A tryptophan in a helix of ribonuclease VapC lay at the heart of the site studied here. To one side of it ran a loop rich in acidic residues, and to the other lay helices bearing methionines and arginines. The binder was a nanobody of 117 residues. All structures and outcomes below came from computer modelling and, although plausible, have not been checked by experiment.

Target sequence: MAFVVDASIAGAWLLPDEENTTAELAMARMREEDAVAPDLLRHEIRSILLSAEKRERISADFVHSALARFRGLPLHLSGAGDDTEVVRLSRKYRLSAYNAAYLALALLEQLPLATLDRRLAEAARAEGVAVFGLPEHEH

Starting nanobody sequence: QVQLQESGGGLVQAGGSLRLSCAASGSNVDFKYMGWYRQAPGKQRELVAVIFYVFPSYADSVKGRFTISRDNAKNTVYLQMDSLRPEDTAVYYCNALSSGPSYREYWGQGTQVTVSS

Residues are numbered sequentially along each chain, without an antibody numbering scheme. In the starting model, the binder's Lys32, in CDR1, hydrogen-bonded to the backbone of the target's Ala12, Trp13, Leu15 and Glu18, and its neighbour Tyr33 lay against the target's Arg69. CDR2 covered the helical surface around Trp13, Met27 and Arg69, while CDR3 met the target loop at Pro16 and Asp17. Each trial edited the best design so far, called the reference, and was compared with it.

## Trial 1: P101E

The edit P101E, in CDR3, lowered predicted affinity. The binder's Pro101 had only grazed the target's Asp17, and the glutamate made similarly slight contact with Glu19. The binder's Arg45 gained a salt bridge to the target's Asp61, but Lys32 lost its hydrogen bond to the backbone of Glu18, and Tyr103 lost one to the backbone of the target's Arg57. A negative charge may have been unwelcome beside the acidic loop, or CDR3 may have needed the stiffness of proline. The starting design remained the reference.

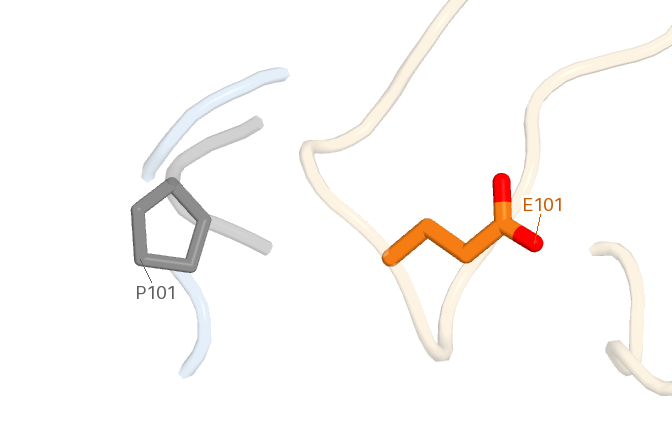
P101E is shown with no target residue near enough to draw; in the close-ups, the old side chain is gray, the new one orange and the target's residues blue. Here and below, any dashes link polar atoms that lie close in one sampled model; the discussion ignores those that don't recur across predictions.

## Trial 2: F52Y

Predicted affinity fell with F52Y, in CDR2. The binder's Phe52 had nestled among the target's Trp13, Leu14, Arg69 and Leu73. Tyrosine hydrogen-bonded to Arg69 and touched Met27, but left the tryptophan and both leucines. Despite new contacts elsewhere, Lys32 lost its bond to the Trp13 backbone and the binder's Phe55 came away from Leu73. The added hydroxyl probably kept the ring from settling in the same place, and the edit was dropped.

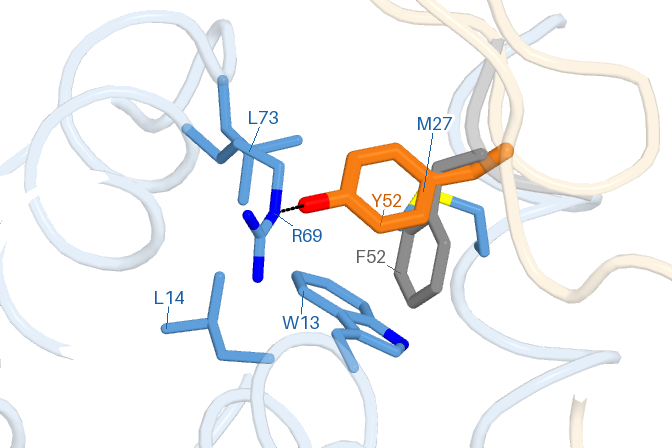
F52Y is shown with the target's Trp13, Leu14, Met27, Arg69 and Leu73.

## Trial 3: Y33R/F55L/S57Y

With Y33R/F55L/S57Y, predicted affinity fell sharply, and the model could no longer place the binder reliably. In the reference, Tyr33 had rested on the target's Arg69, Phe55 had covered Met27, Met30, Leu73 and Pro74, and Ser57 had brushed Ala68 and Gly72. Arginine at 33 could have repelled Arg69, leucine offered less hydrophobic surface, and tyrosine may have crowded the helix. These effects could not be separated, and none of the edits was kept.

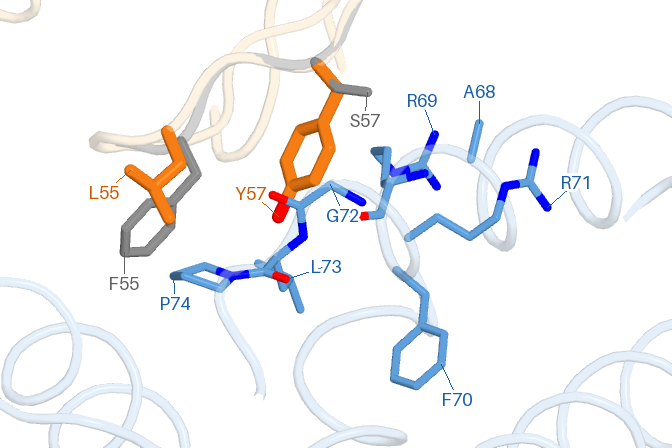
F55L and S57Y are overlaid on the reference pose, near target residues including Ala68, Gly72, Leu73 and Pro74.

## Trial 4: F52R/S57V/L97V

The combination F52R/S57V/L97V caused a large fall in predicted affinity and left the binding mode uncertain. It put a positive charge where Phe52 had touched the target's Arg69, a branched side chain at the binder's position 57, and a shorter one where Leu97 of CDR3 had reached Pro16 and Phe62. Any of these could have contributed. The reference was unchanged.

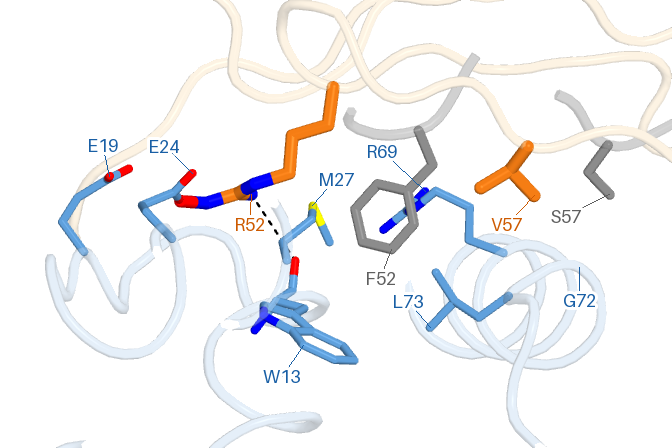
F52R and S57V are shown with target residues including Trp13, Met27, Arg69, Gly72 and Leu73.

## Trial 5: Y53D

The CDR2 edit Y53D raised predicted affinity substantially. The binder's Tyr53 had lain against the target's Trp13, Glu24 and Met27, with a hydrogen bond to Glu24. Aspartate retained only the Met27 contact but formed a salt bridge with Arg31, which the binder's Val54 no longer touched. In addition, Phe52 now reached Met27, and Tyr33 reached the target's Phe62.

Pairing the charge of Arg31 was probably worth more than the lost aromatic contacts, and the smaller side chain may also have let its neighbours settle closer. This variant became the reference.

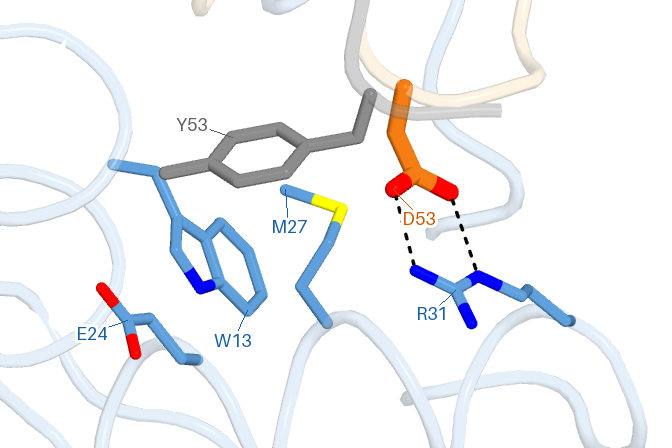
Y53D is shown with the target's Trp13, Glu24, Met27 and Arg31.

## Trial 6: K32L

Predicted affinity dropped steeply after K32L, and no dependable complex emerged. In the reference, the binder's Lys32 hydrogen-bonded to the backbone of the target's Ala12, Leu15 and Glu18. Carbonyl oxygens at the end of a helix often lack partners, and a lysine amino group suits them in both charge and hydrogen bonding. Leucine could supply neither, which suggested that this lysine anchored the interface. Lys32 was retained.

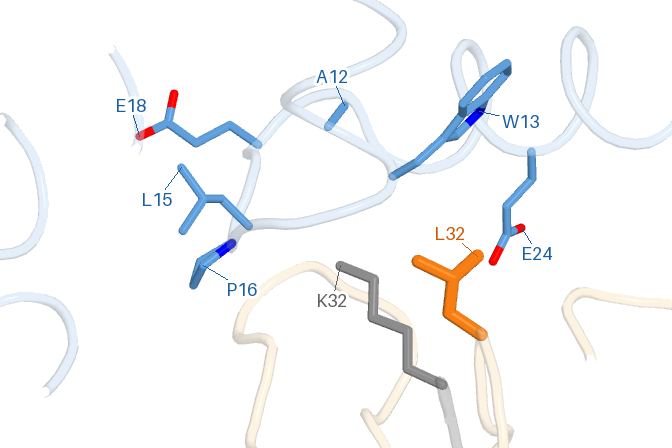
K32L is shown with target residues including Ala12, Trp13, Leu15 and Glu18.

## Trial 7: F52I

Under F52I, predicted affinity declined. Isoleucine preserved the contacts of the binder's Phe52 with the target's Trp13, Met27 and Arg69, but not those with Leu14 and Leu73. The shorter side chain apparently filled less of the space and offered no polar interaction in return. The edit was discarded.

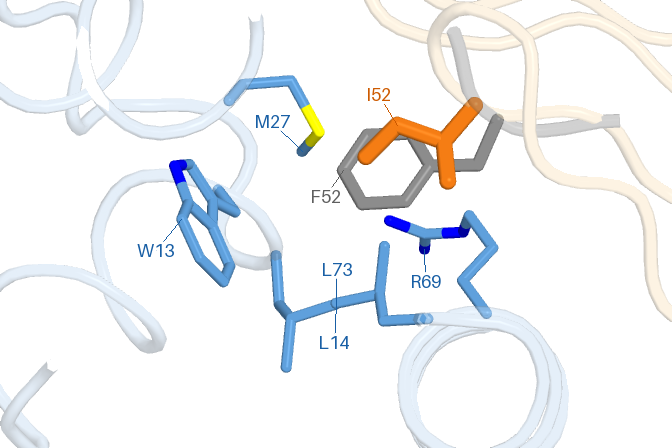
F52I is shown among the target's Trp13, Leu14, Met27, Arg69 and Leu73.

## Trial 8: Y103W

The CDR3 edit Y103W left predicted affinity essentially unchanged. Tryptophan lay against the target's Pro16 and Asp17, just as tyrosine had. The binder's Gly100 gained a main-chain hydrogen bond with Pro16, while Tyr33 lost touch with Phe62. Either aromatic ring seemed able to cover the proline, and the reference kept Tyr103.

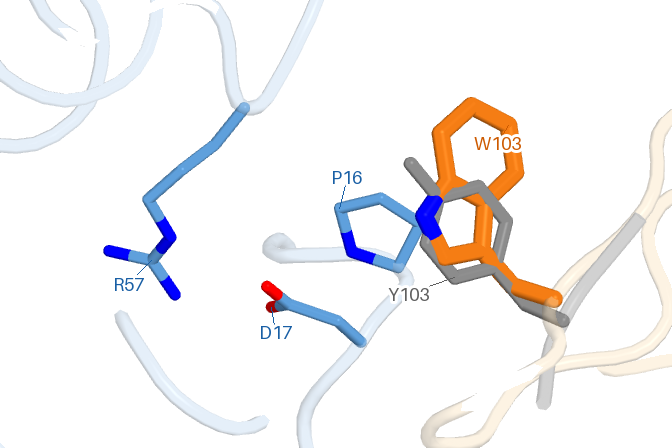
Y103W is shown with the target's Pro16, Asp17 and Arg57.

## Trial 9: F52L

A fall in predicted affinity followed F52L. Leucine touched the target's Met27 and Arg69 but gave up Trp13, Leu14 and Leu73. As with isoleucine, hydrophobic character did not appear to make up for the reach of the ring. Phe52 stayed in the reference.

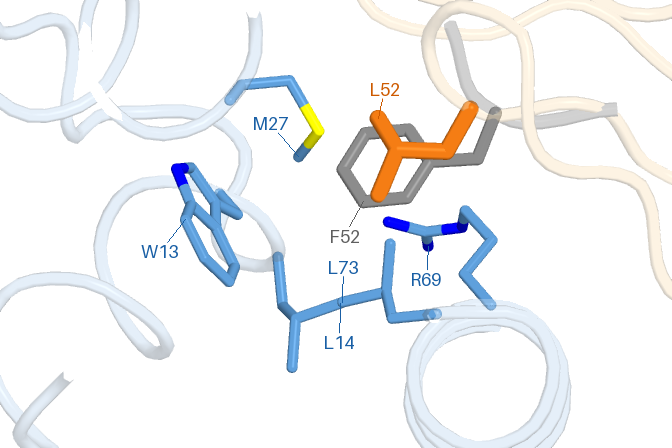
F52L is shown with the target's Trp13, Leu14, Met27, Arg69 and Leu73.

## Trial 10: V50D

The edit V50D, in CDR2, lowered predicted affinity greatly. The binder's Val50 had rested against the target's Arg69, and aspartate kept that contact while adding a salt bridge. The binder's Tyr37 and Gly100 also gained hydrogen bonds. However, Phe52 lost contact with Arg69, and Ser57 lost the hydrogen bond that it made in the reference to the backbone of the target's Ala68.

A salt bridge was therefore no guarantee of improvement. Stripping water from a carboxylate may have cost more here than the pairing returned, or the new charge may have drawn Arg69 away from Phe52. Valine was kept.

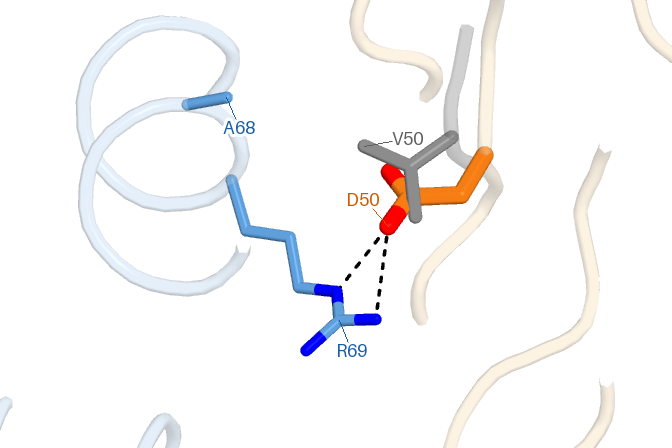
V50D is shown beside the target's Ala68 and Arg69.

## Trial 11: S57V

Predicted affinity fell markedly with S57V. The binder's Ser57 had both touched the target's Ala68 and hydrogen-bonded to its backbone. Valine, which has no hydroxyl, lay against Gly72 instead. The binder's Tyr33 and Tyr37 gained hydrogen bonds to Arg69, but Phe52 left Trp13 and Leu14, and Tyr33 left Phe62. A small, polar side chain seemed to suit this close approach to the helix. The edit was rejected, and its effect alone suggested that it had contributed to the fall in trial 4.

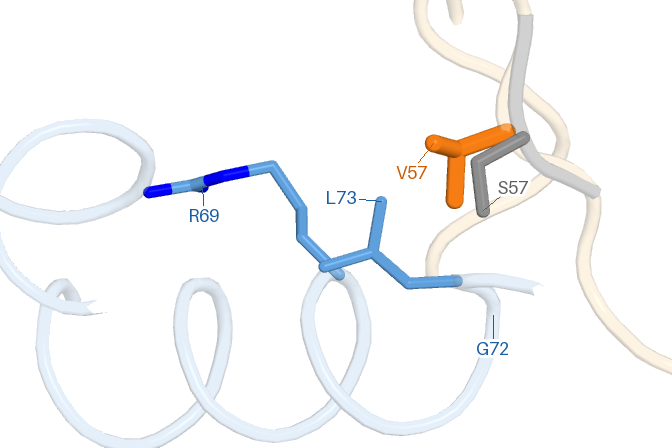
S57V is shown with the target's Arg69, Gly72 and Leu73.

## Trial 12: F52Y/F55Y/Y103L

Together, F52Y/F55Y/Y103L reduced predicted affinity. The binder shifted on the target, and Tyr52 touched only Trp13 and Met27. Tyr55 kept Met27 and Arg31 and gained Ala28, but abandoned Met30, Leu73 and Pro74. Leu103 still met Pro16 and Asp17 and also reached Leu15. In the new position, the binder's Lys32 lost its bonds to the backbone of Ala12 and Leu15, which may have been costly. F52Y had been unfavorable alone, but the share of each edit was unknown, and the reference stood.

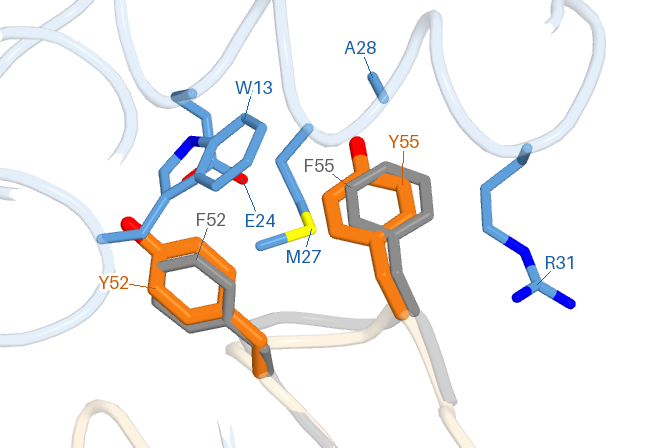
F55Y and F52Y are shown with the target's Trp13, Glu24, Met27, Ala28 and Arg31.

## Trial 13: E105R

The CDR3 edit E105R sent predicted affinity sharply down, with no reliable placement of the binder. Its Glu105 had made only glancing contact with the target's Phe62, so the contacts did not explain the size of the effect. Reversing the charge may have disturbed the shape of CDR3. Glu105 was retained.

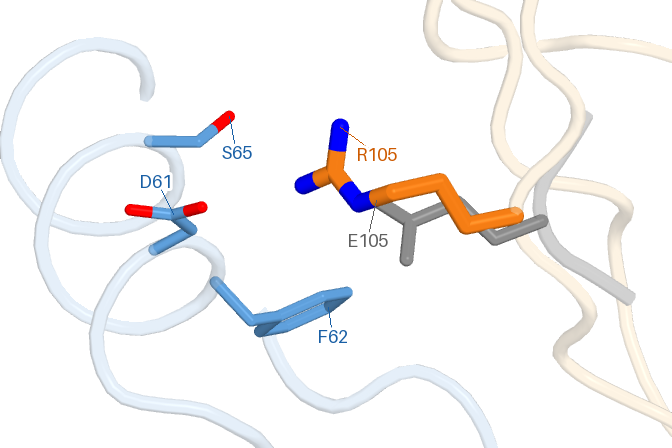
E105R is overlaid on the reference pose, near the target's Asp61, Phe62 and Ser65.

## Trial 14: F52Q

Predicted affinity rose with F52Q. Glutamine kept the contacts of the binder's Phe52 with the target's Met27 and Arg69 and gave up those with Leu14 and Leu73. It also hydrogen-bonded to both Arg69 and the backbone of Trp13.

An amide can donate and accept hydrogen bonds, so it could link these two parts of the site. That probably repaid the loss of the ring, whereas isoleucine and leucine had no polar group and tyrosine had bonded to Arg69 without the Trp13 backbone. The variant, carrying Y53D/F52Q, became the reference.

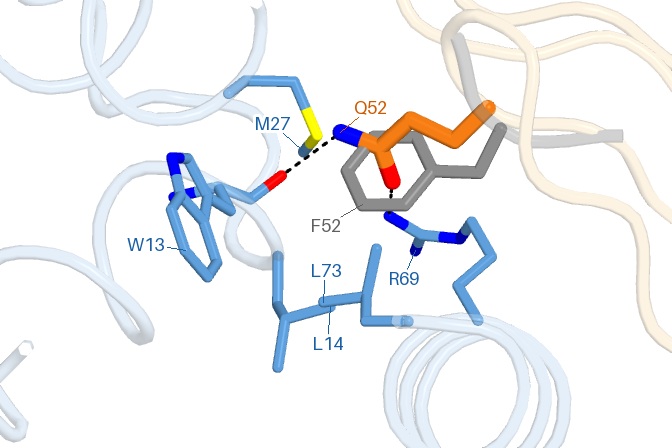
F52Q is shown among the target's Trp13, Leu14, Met27, Arg69 and Leu73.

## Trial 15: Q52S

Making the edit Q52S brought a large fall in predicted affinity, and the model found no convincing complex. Serine was presumably too short to span the gap between the target's Trp13 backbone and Arg69, or to reach Met27. Polarity alone did not seem sufficient, and the binder kept Gln52.

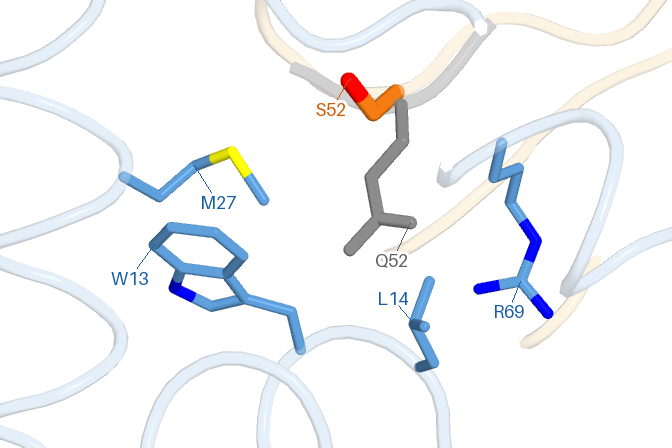
Q52S is overlaid on the reference pose, with the target's Trp13, Leu14, Met27 and Arg69.

## Trial 16: V50L/S99G/S102N

The combination V50L/S99G/S102N raised predicted affinity. The binder's Leu50 kept valine's contact with the target's Arg69 and extended to Ser65. In CDR3, Gly99 only skimmed Pro16 and Glu19, much as serine had skimmed Glu19, and position 102 had no lasting target contact before or after. Gln52 stopped packing against Arg69 but kept its hydrogen bond, and the binder's Ser57 lost its interactions with Ala68, showing that these were not indispensable. Fuller packing at position 50 was a plausible cause of the gain, but altered CDR3 flexibility could also have contributed. All three edits were carried forward.

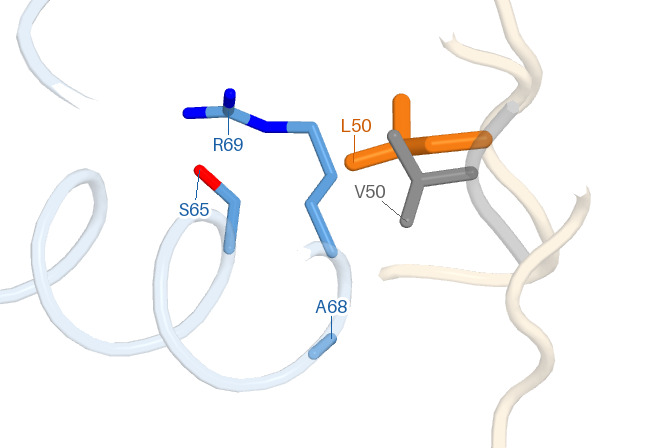
V50L is shown with the target's Ser65, Ala68 and Arg69.

## What the target wanted from a binder

The best design carried V50L/F52Q/Y53D/S99G/S102N. Its interface was modelled with confidence, and its predicted affinity was far above that of the starting nanobody.

Final nanobody sequence: QVQLQESGGGLVQAGGSLRLSCAASGSNVDFKYMGWYRQAPGKQRELVALIQDVFPSYADSVKGRFTISRDNAKNTVYLQMDSLRPEDTAVYYCNALSGGPNYREYWGQGTQVTVSS

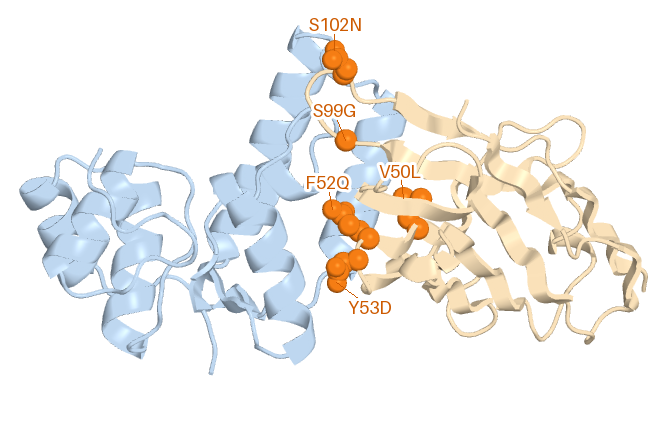
The final complex is shown with the target in pale blue, the binder in pale orange and the side chains that differ from the start as orange spheres.

The predictions favored well-placed polar groups at three binder positions: lysine at 32 for the target backbone at Ala12, Leu15 and Glu18, glutamine at 52 to link the Trp13 backbone with Arg69, and aspartate at 53 to pair with Arg31. Nonpolar and aromatic side chains surrounded them. The binder's Phe55 covered Met27, Met30, Leu73 and Pro74, Tyr33 lay against Phe62 and Arg69, and Leu97 touched Pro16, although none of these three was tested alone. Position 50 suited a hydrophobic residue, and position 103 accepted tyrosine or tryptophan over Pro16 and Asp17.

The predictions argued against leucine at 32, and against tyrosine, isoleucine, leucine or serine at 52. They also disfavored valine in place of the binder's Ser57, acidic residues at 50 or 101, and arginine at 105. A new salt bridge or hydrogen bond tended to help only when the surrounding contacts largely survived.